# Reading a nanobody interface, substitution by substitution

The target, an archaeal Toprim domain-containing protein or one domain of it: MDPKETLETLNEIMDEMDKASRIMPIIVEGLKDRMALRSLGINGHIIVLNDGDTILGTCEKLAREWSAVIIFTDWDQKGGELAHALMDAMRSMEISYDSEYRANISALVKKDVKDVEGLPSLMRRMRMLSGGGRAVF

The starting binder, a nanobody: DVQLQESGGGLVQAGGSLRLSCAASGSISSFFVMGWWRQAPGKEREFVARILDEVDTSLADSVKGRFTISIDSAENTLALQMNRLKPEDTAVYYCFAEDENDYWGQGTQVTVSS

Computed backbone of the complex, before any changes:
């Protein structure tokens, strides 16, 4: 895929995810993942998973405040296992969740980055490669 | 333990201006995100503006061109300059800060009369 087209699609997904994050939290694995999403313009609610909590305990805490969440764990093996565990727990507790933002971004970037923390560097490189003839002032 | 204290709210006529301030009990430069959210009666809390690393700003579409967010390092405060205020801007405004944890202020009332 052309880097320009990939970047445009990523920006559209980020814009949509930002709007969704205003009313439902994005769940990430670590502080650096949250910082990465902030740098990409995600300004809504972002919750970092606590290693000290069980999956069920995490979902119980989320259910007290939120009726729906966006799952956005890393694309490595651990992140995928966490995503599946969270989805299973949320289904059993009837908490609504979105996993499509994570899947759609993975499909675009899977060969270049394995974690959310790496997205800003990747997207900046894509801008450099695709924006050579486009000055933004 | 970080505490955030808003000030500068009040009653103003439509078209007027207000400047909100948020003081933090610790160094404001220790947060990677600071910002403002607001809540109108009967509505959910909504994003207004934030500043990343003291330089990178983002504002909600509804306030772009009218509001400016900034950090005053000398005063150790976050500020929200609100110009050309509209009745729709009436809300309780909350200061927000983020590091490893989330911190919220108690809120300051802004009322814009027509």
């Amino acid at each position: 895929m052309d880097p320009k087209e990939t970047l445009e699609t990523l920006n559209e997904i980020m814009d949509e995810m930002d709007k969704a994050s205003r009313i439902m939290p994005i769940i990430v694995e670590g502080l650096k993942d949250r910082m990465a999403l902030r740098s990409l313009g995600i300004n809504g609610h972002i919750i970092v998973l606590n290693d000290g909590d069980t999956i069920l305990g995490t979902c119980e805490k989320l259910a007290r405040e939120w009726s729906a969440v966006i799952i956005f764990t890393d694309w490595d093996q651990k992140g995928g296992e966490l995503a599946h565990a969270l989805m299973d727990a949320m289904r059993s507790m009837e908490i609504s969740y979105d996993s499509e933002y994570r899947a759609n971004i993975s499909a675009l970037v899977k060969k270049d980055v394995k974690d959310v923390e790496g997205l800003p560097s990747l997207m900046r490189r894509m801008r450099m490669l695709s924006g050579g003839g486009r000055a933004v002032f | 333990d970080v505490q955030l204290q808003e000030s500068g709210g009040g009653l103003v006529q439509a078209g007027g201006s207000l400047r909100l301030s948020c003081a933090a009990s610790g160094s404001i430069s220790s947060f990677f995100v600071m910002g403002w959210w607001r809540q109108a009666p009967g509505k959910e809390r909504e994003f207004v503006a934030r500043i990343l690393d003291e330089v990178d700003t983002s504002l909600a579409d509804s306030v772009k061109g009218r509001f400016t967010i900034s950090i005053d390092s000398a005063e150790n405060t976050l500020a929200l300059q609100m110009n050309r205020l509209k009745p729709e801007d009436t809300a309780v405004y909350y200061c927000f800060a983020e590091d490893e944890n989330d911190y919220w202020g108690q809120g300051t009332q802004v009322t814009v009369s027509s």

The site comprises target helix residues R22, L31, R34, M35, R38 and S39, and loop residues G41, N43, G44 and H45. All structures and outcomes here come from computation, not from measurement.

Binder numbering is sequential, following no antibody scheme. Each step makes substitutions in the binder and is compared with the reference, the best design so far.

## 1. L52Q and S58G

Q: Do L52Q and S58G make this a weaker binder?

A: Yes, it is predicted to be much weaker. In CDR2, L52 rests against target R38 and S39, while S58 hydrogen-bonds to target N43. Glutamine is more polar than leucine and glycine lacks serine's hydroxyl, so either could cost a contact. The variant has no reliable pose to check.

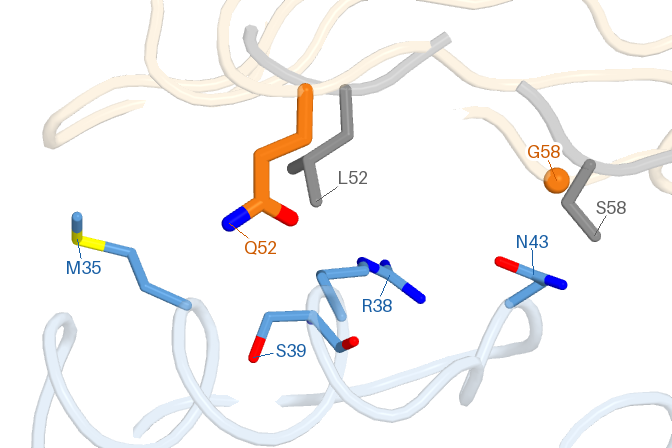
L52Q and S58G near target M35, R38, S39 and N43, with old side chains gray, new ones orange and target residues blue. Only one of the repeated predictions is pictured each time, with dashes for its possible hydrogen bonds; the text goes by what most predictions agree on, which may be fewer bonds.

## 2. F32R and E98G

Q: Will F32R and E98G let the binder engage the target more strongly?

A: No, far less strongly in the prediction. F32 in CDR1 lies against target M35, and E98 in CDR3 forms salt bridges with target R34 and R38. No dependable pose emerges. Removing an acid and adding a base plausibly suits this arginine-rich helix poorly.

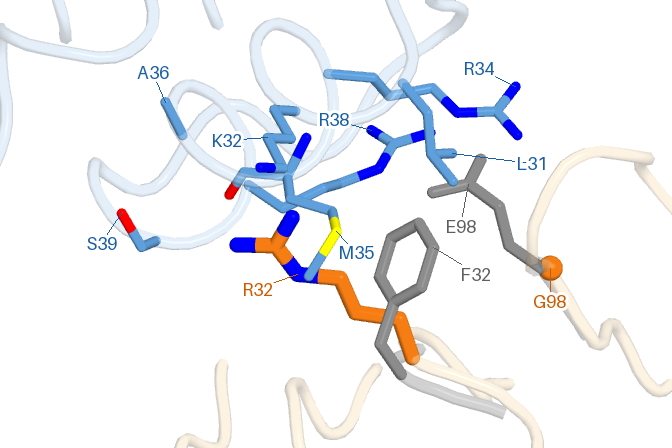
F32R and E98G, overlaid on the earlier pose, near target R34, M35 and R38.

## 3. F32W and L52I

Q: F32W with L52I: keep or toss, binding-wise?

A: Toss; predicted binding worsens sharply. Both side chains stay hydrophobic, yet the binder's placement becomes uncertain. Shape may matter: tryptophan brings more bulk to target M35, and isoleucine branches closer to the backbone than the leucine beside target R38 and S39.

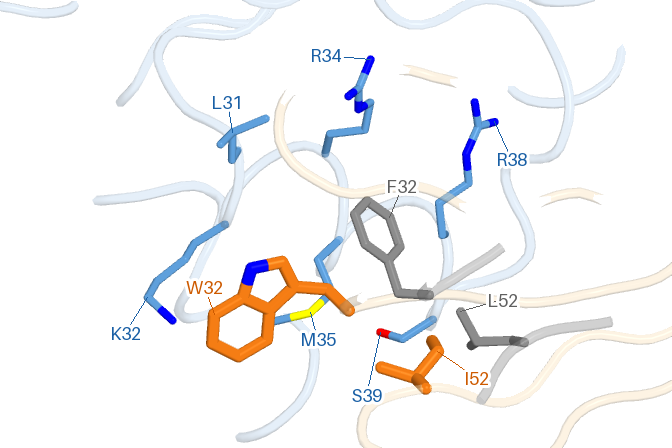
F32W and L52I near target M35, R38 and S39.

## 4. V33I and F96G

Q: Do V33I and F96G weaken binding?

A: Yes, greatly, according to the model, which finds no convincing pose. V33 in CDR1 touches target R38, where isoleucine might crowd it. F96 in CDR3 has no steady target contact, but losing its ring could loosen the loop's support.

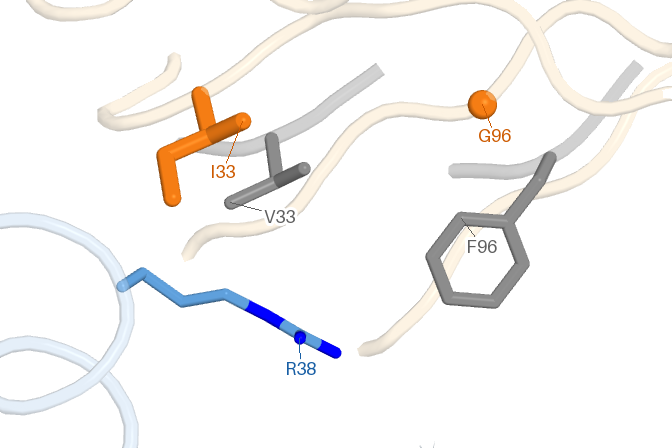
V33I and F96G with target R38.

## 5. F32D and E100Y

Q: Will F32D and E100Y strengthen engagement?

A: No, the computed binding is far weaker, and the pose is unresolved. Aspartate replaces the ring against target M35 with a small charged group, probably a poor partner for methionine. E100 in CDR3 only grazes target L31 and R34, so tyrosine's share is unclear.

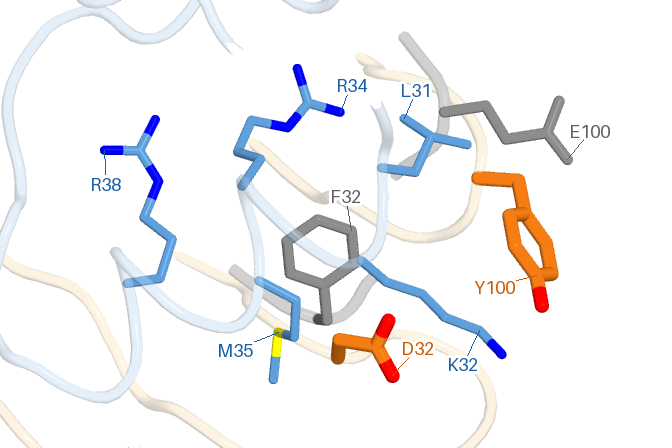
F32D and E100Y near target L31, R34 and M35.

## 6. L52F and D99V

Q: L52F with D99V: keep or toss?

A: Toss; modelled binding falls steeply, leaving no trustworthy pose. Phenylalanine may fit badly where leucine meets target R38 and S39. D99 in CDR3 merely brushes target L31 and R34, but valine removes a negative charge near that arginine.

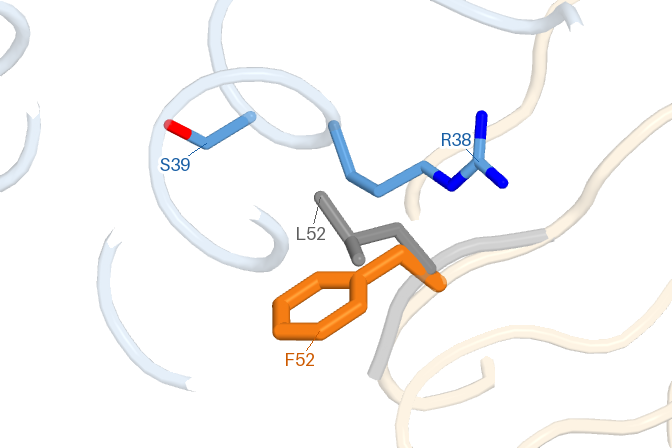
L52F, overlaid on the earlier pose, near target R38 and S39.

## 7. E98R and E100L

Q: Do E98R and E100L make the binder weaker?

A: Yes, much weaker by prediction, with no settled placement. E98R puts a positive charge where an acid pairs with target R34 and R38, so repulsion is a likely cause. E100L removes another acid at the interface's edge.

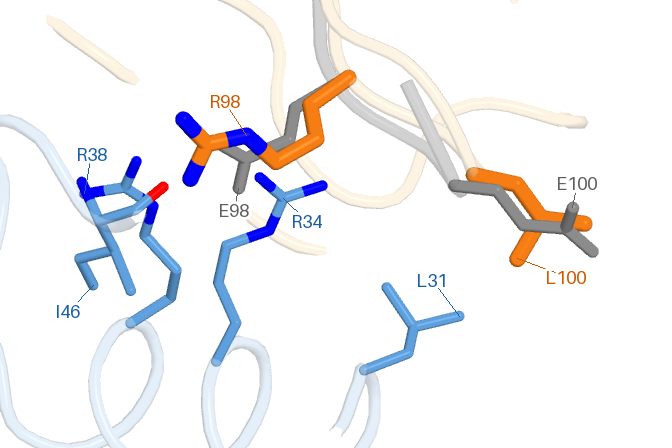
E98R and E100L, overlaid on the earlier pose, near target L31, R34 and R38.

## 8. F32Y and E100P

Q: Will F32Y and E100P let the binder engage more strongly?

A: Yes, more strongly, the model predicts. Y32 keeps an aromatic ring against target M35. P100 still skims target L31 but loses glutamate's faint contact with target R34. These contacts do not explain the gain, though proline may stiffen CDR3. Both substitutions enter the reference.

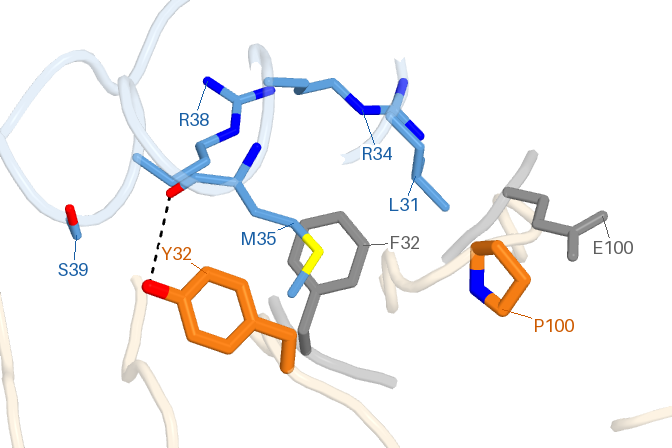
F32Y and E100P near target L31, R34 and M35.

## 9. Y32H and D102E

Q: Y32H with D102E: keep or toss?

A: Toss; predicted binding worsens. H32 still touches target M35 and adds a hydrogen bond to its backbone. E102 in CDR3 retains aspartate's salt bridge to target R34 and also leans against that residue.

Elsewhere, binder P100 gains contact with target M35 and a backbone hydrogen bond to target R34, while binder R50 loses its hydrogen bond to the backbone of target R38. That loss or the smaller ring may outweigh the additions; more contacts need not mean a better design.

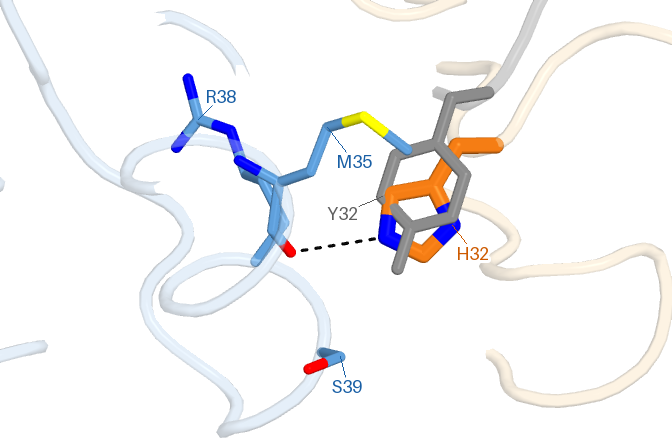
Y32H near target M35, R38 and S39.

## 10. L52Q and D56I

Q: Do L52Q and D56I weaken binding?

A: Yes, the expected loss is large, and no credible pose remains. D56 in CDR2 makes no steady target contact, whereas L52 sits against target R38 and S39. Glutamine's second appearance in a losing pair casts suspicion on it without isolating it.

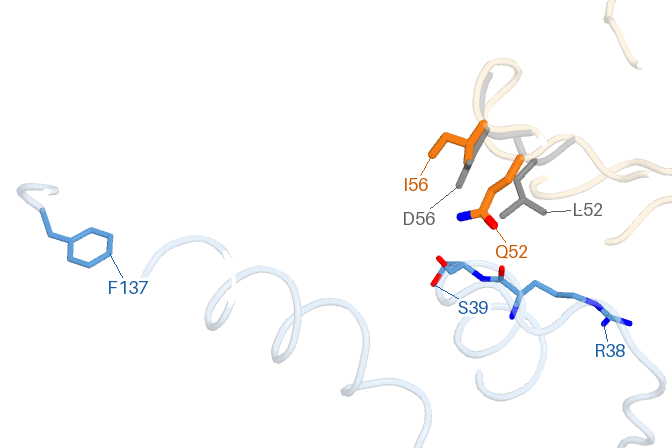
L52Q and D56I with target R38, S39 and F137.

## 11. R50V and S58R

Q: Will R50V and S58R strengthen engagement?

A: No, predicted engagement is far weaker. R50 in CDR2 hydrogen-bonds to target N43 and the backbone of target R38, which valine's side chain cannot do. S58 also bonds to target N43. The pose becomes doubtful, suggesting that an arginine at 58 cannot stand in for these contacts.

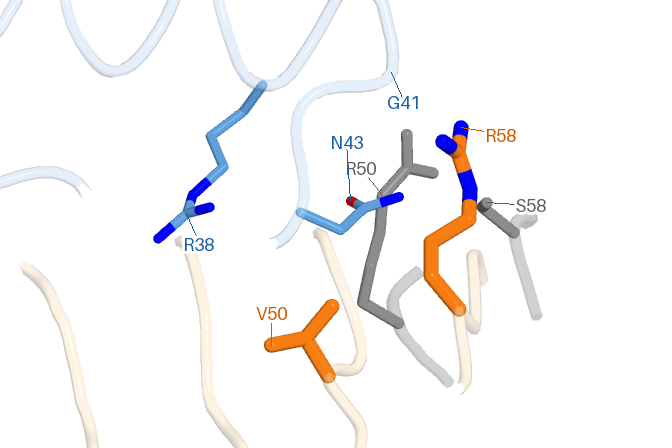
R50V and S58R near target R38, G41 and N43.

## 12. R50Y and D99I

Q: R50Y with D99I: keep or toss?

A: Toss; computed binding drops heavily, without a reliable pose. Tyrosine can hydrogen-bond, but probably cannot reproduce arginine's reach to both target R38 and N43. D99 now lightly touches target M35, and replacing it also costs an acid.

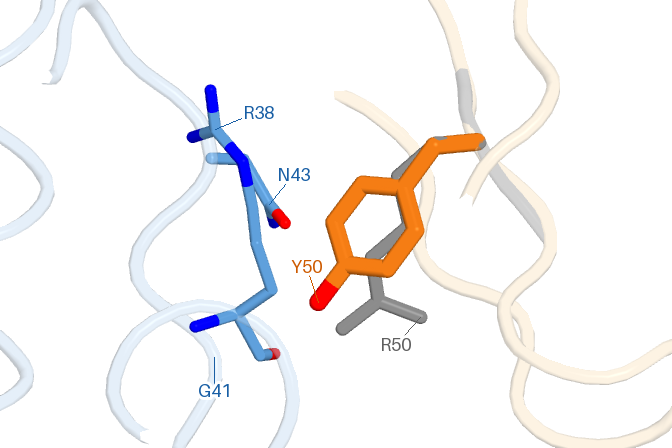
R50Y, overlaid on the earlier pose, near target R38, G41 and N43.

## 13. Y32V and L52F

Q: Do Y32V and L52F make the binder weaker?

A: Yes, far weaker in the model, which cannot place it with confidence. Valine offers target M35 less surface than a ring, and phenylalanine again enlarges the side chain facing target R38 and S39. Either could be responsible.

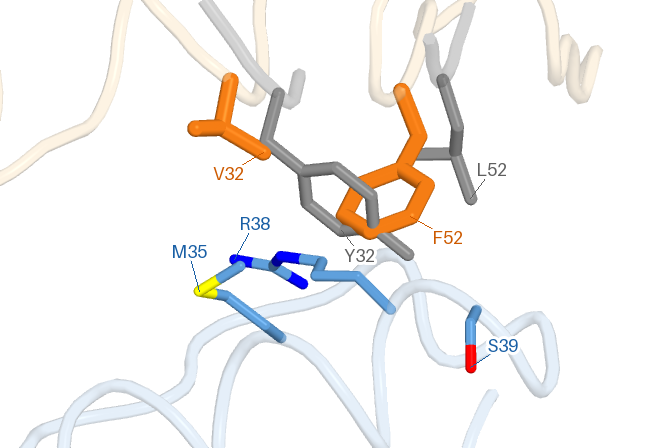
Y32V and L52F near target M35, R38 and S39.

## 14. Y32F and V33S

Q: Will Y32F and V33S let the binder engage more strongly?

A: Yes, stronger binding is predicted. F32 maintains the contact with target M35, while S33 gives up valine's contact with target R38. Binder R50 now lies against target R38 despite their like charges, and trades its bond to that residue's backbone for one to the backbone of target N43. The smaller serine may permit this rearrangement. Both substitutions carry into the reference.

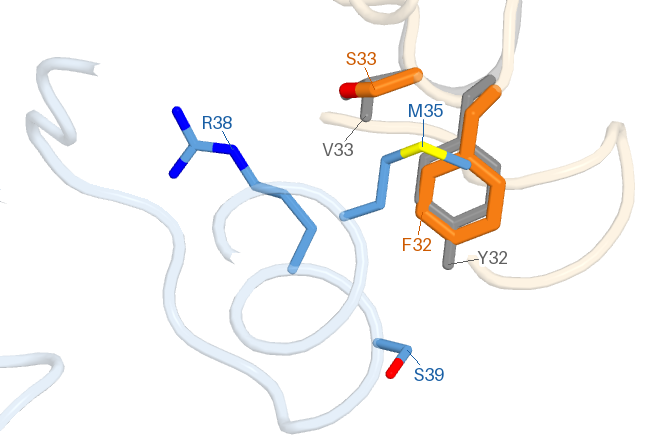
Y32F and V33S near target M35, R38 and S39.

## 15. F32Y and S58H

Q: F32Y with S58H: keep or toss?

A: Keep; predicted binding improves. Either ring at 32 rests on target M35. S58 by now only brushes target N43, and the larger histidine extends this light touch to target R38 and G41. Such faint contacts do not clearly explain the gain. Both substitutions join the reference.

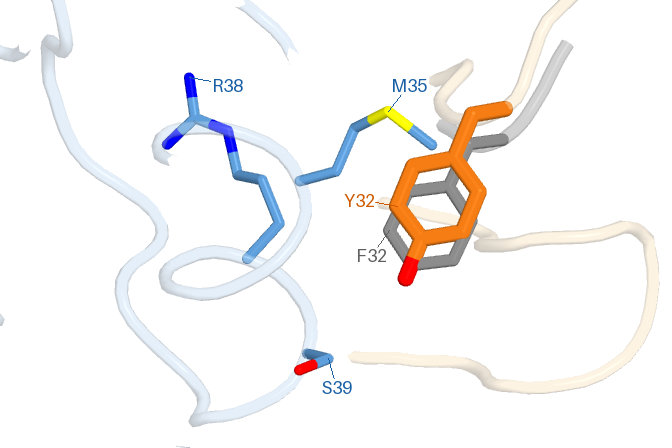
F32Y near target M35, R38 and S39.

## 16. S33V and D102Q

Q: Do S33V and D102Q weaken binding?

A: Yes, severely in the prediction, and the pose is no longer dependable. S33 has no steady target contact, and valine is compatible with earlier references. The likelier cause is therefore glutamine, which lacks the charge for D102's salt bridge to target R34, though neither substitution is tested alone.

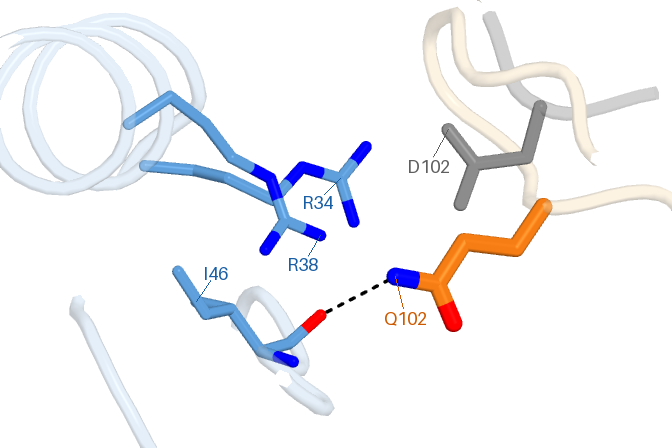
D102Q near target R34, R38 and I46.

## The best design

The design from step 15 is the best overall: DVQLQESGGGLVQAGGSLRLSCAASGSISSFYSMGWWRQAPGKEREFVARILDEVDTHLADSVKGRFTISIDSAENTLALQMNRLKPEDTAVYYCFAEDPNDYWGQGTQVTVSS

It carries F32Y, V33S, S58H and E100P. Its predicted binding is far better than the start's, and its interface is modelled with confidence.

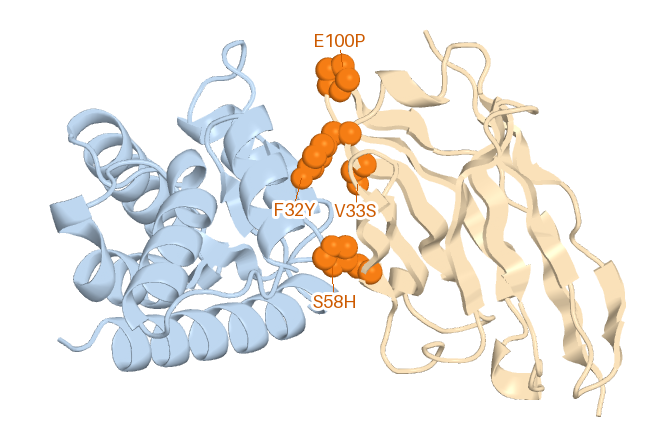
The whole final complex, with the target pale blue, the binder pale orange and side chains that differ from the start as orange spheres.

## What this target wants

The predictions favor acids facing the target's arginines. Binder E98 pairs with target R34 and R38, while D99 and D102 also pair with target R34. They favor tyrosine or phenylalanine at 32 against target M35, leucine at 52 against target R38, and arginine at 50 to hydrogen-bond with target N43. The untested framework residues complete the interface, W37 against target G44 and H45, and F47 against target N43.

At the margins, the favored combination is a small S33, H58 and P100. Because substitutions come in pairs, individual credit and blame remain inferences. Still, the predictions argue against removing the acids at 98, 99 or 102, replacing R50 or L52, or putting charged, small or oversized side chains at 32.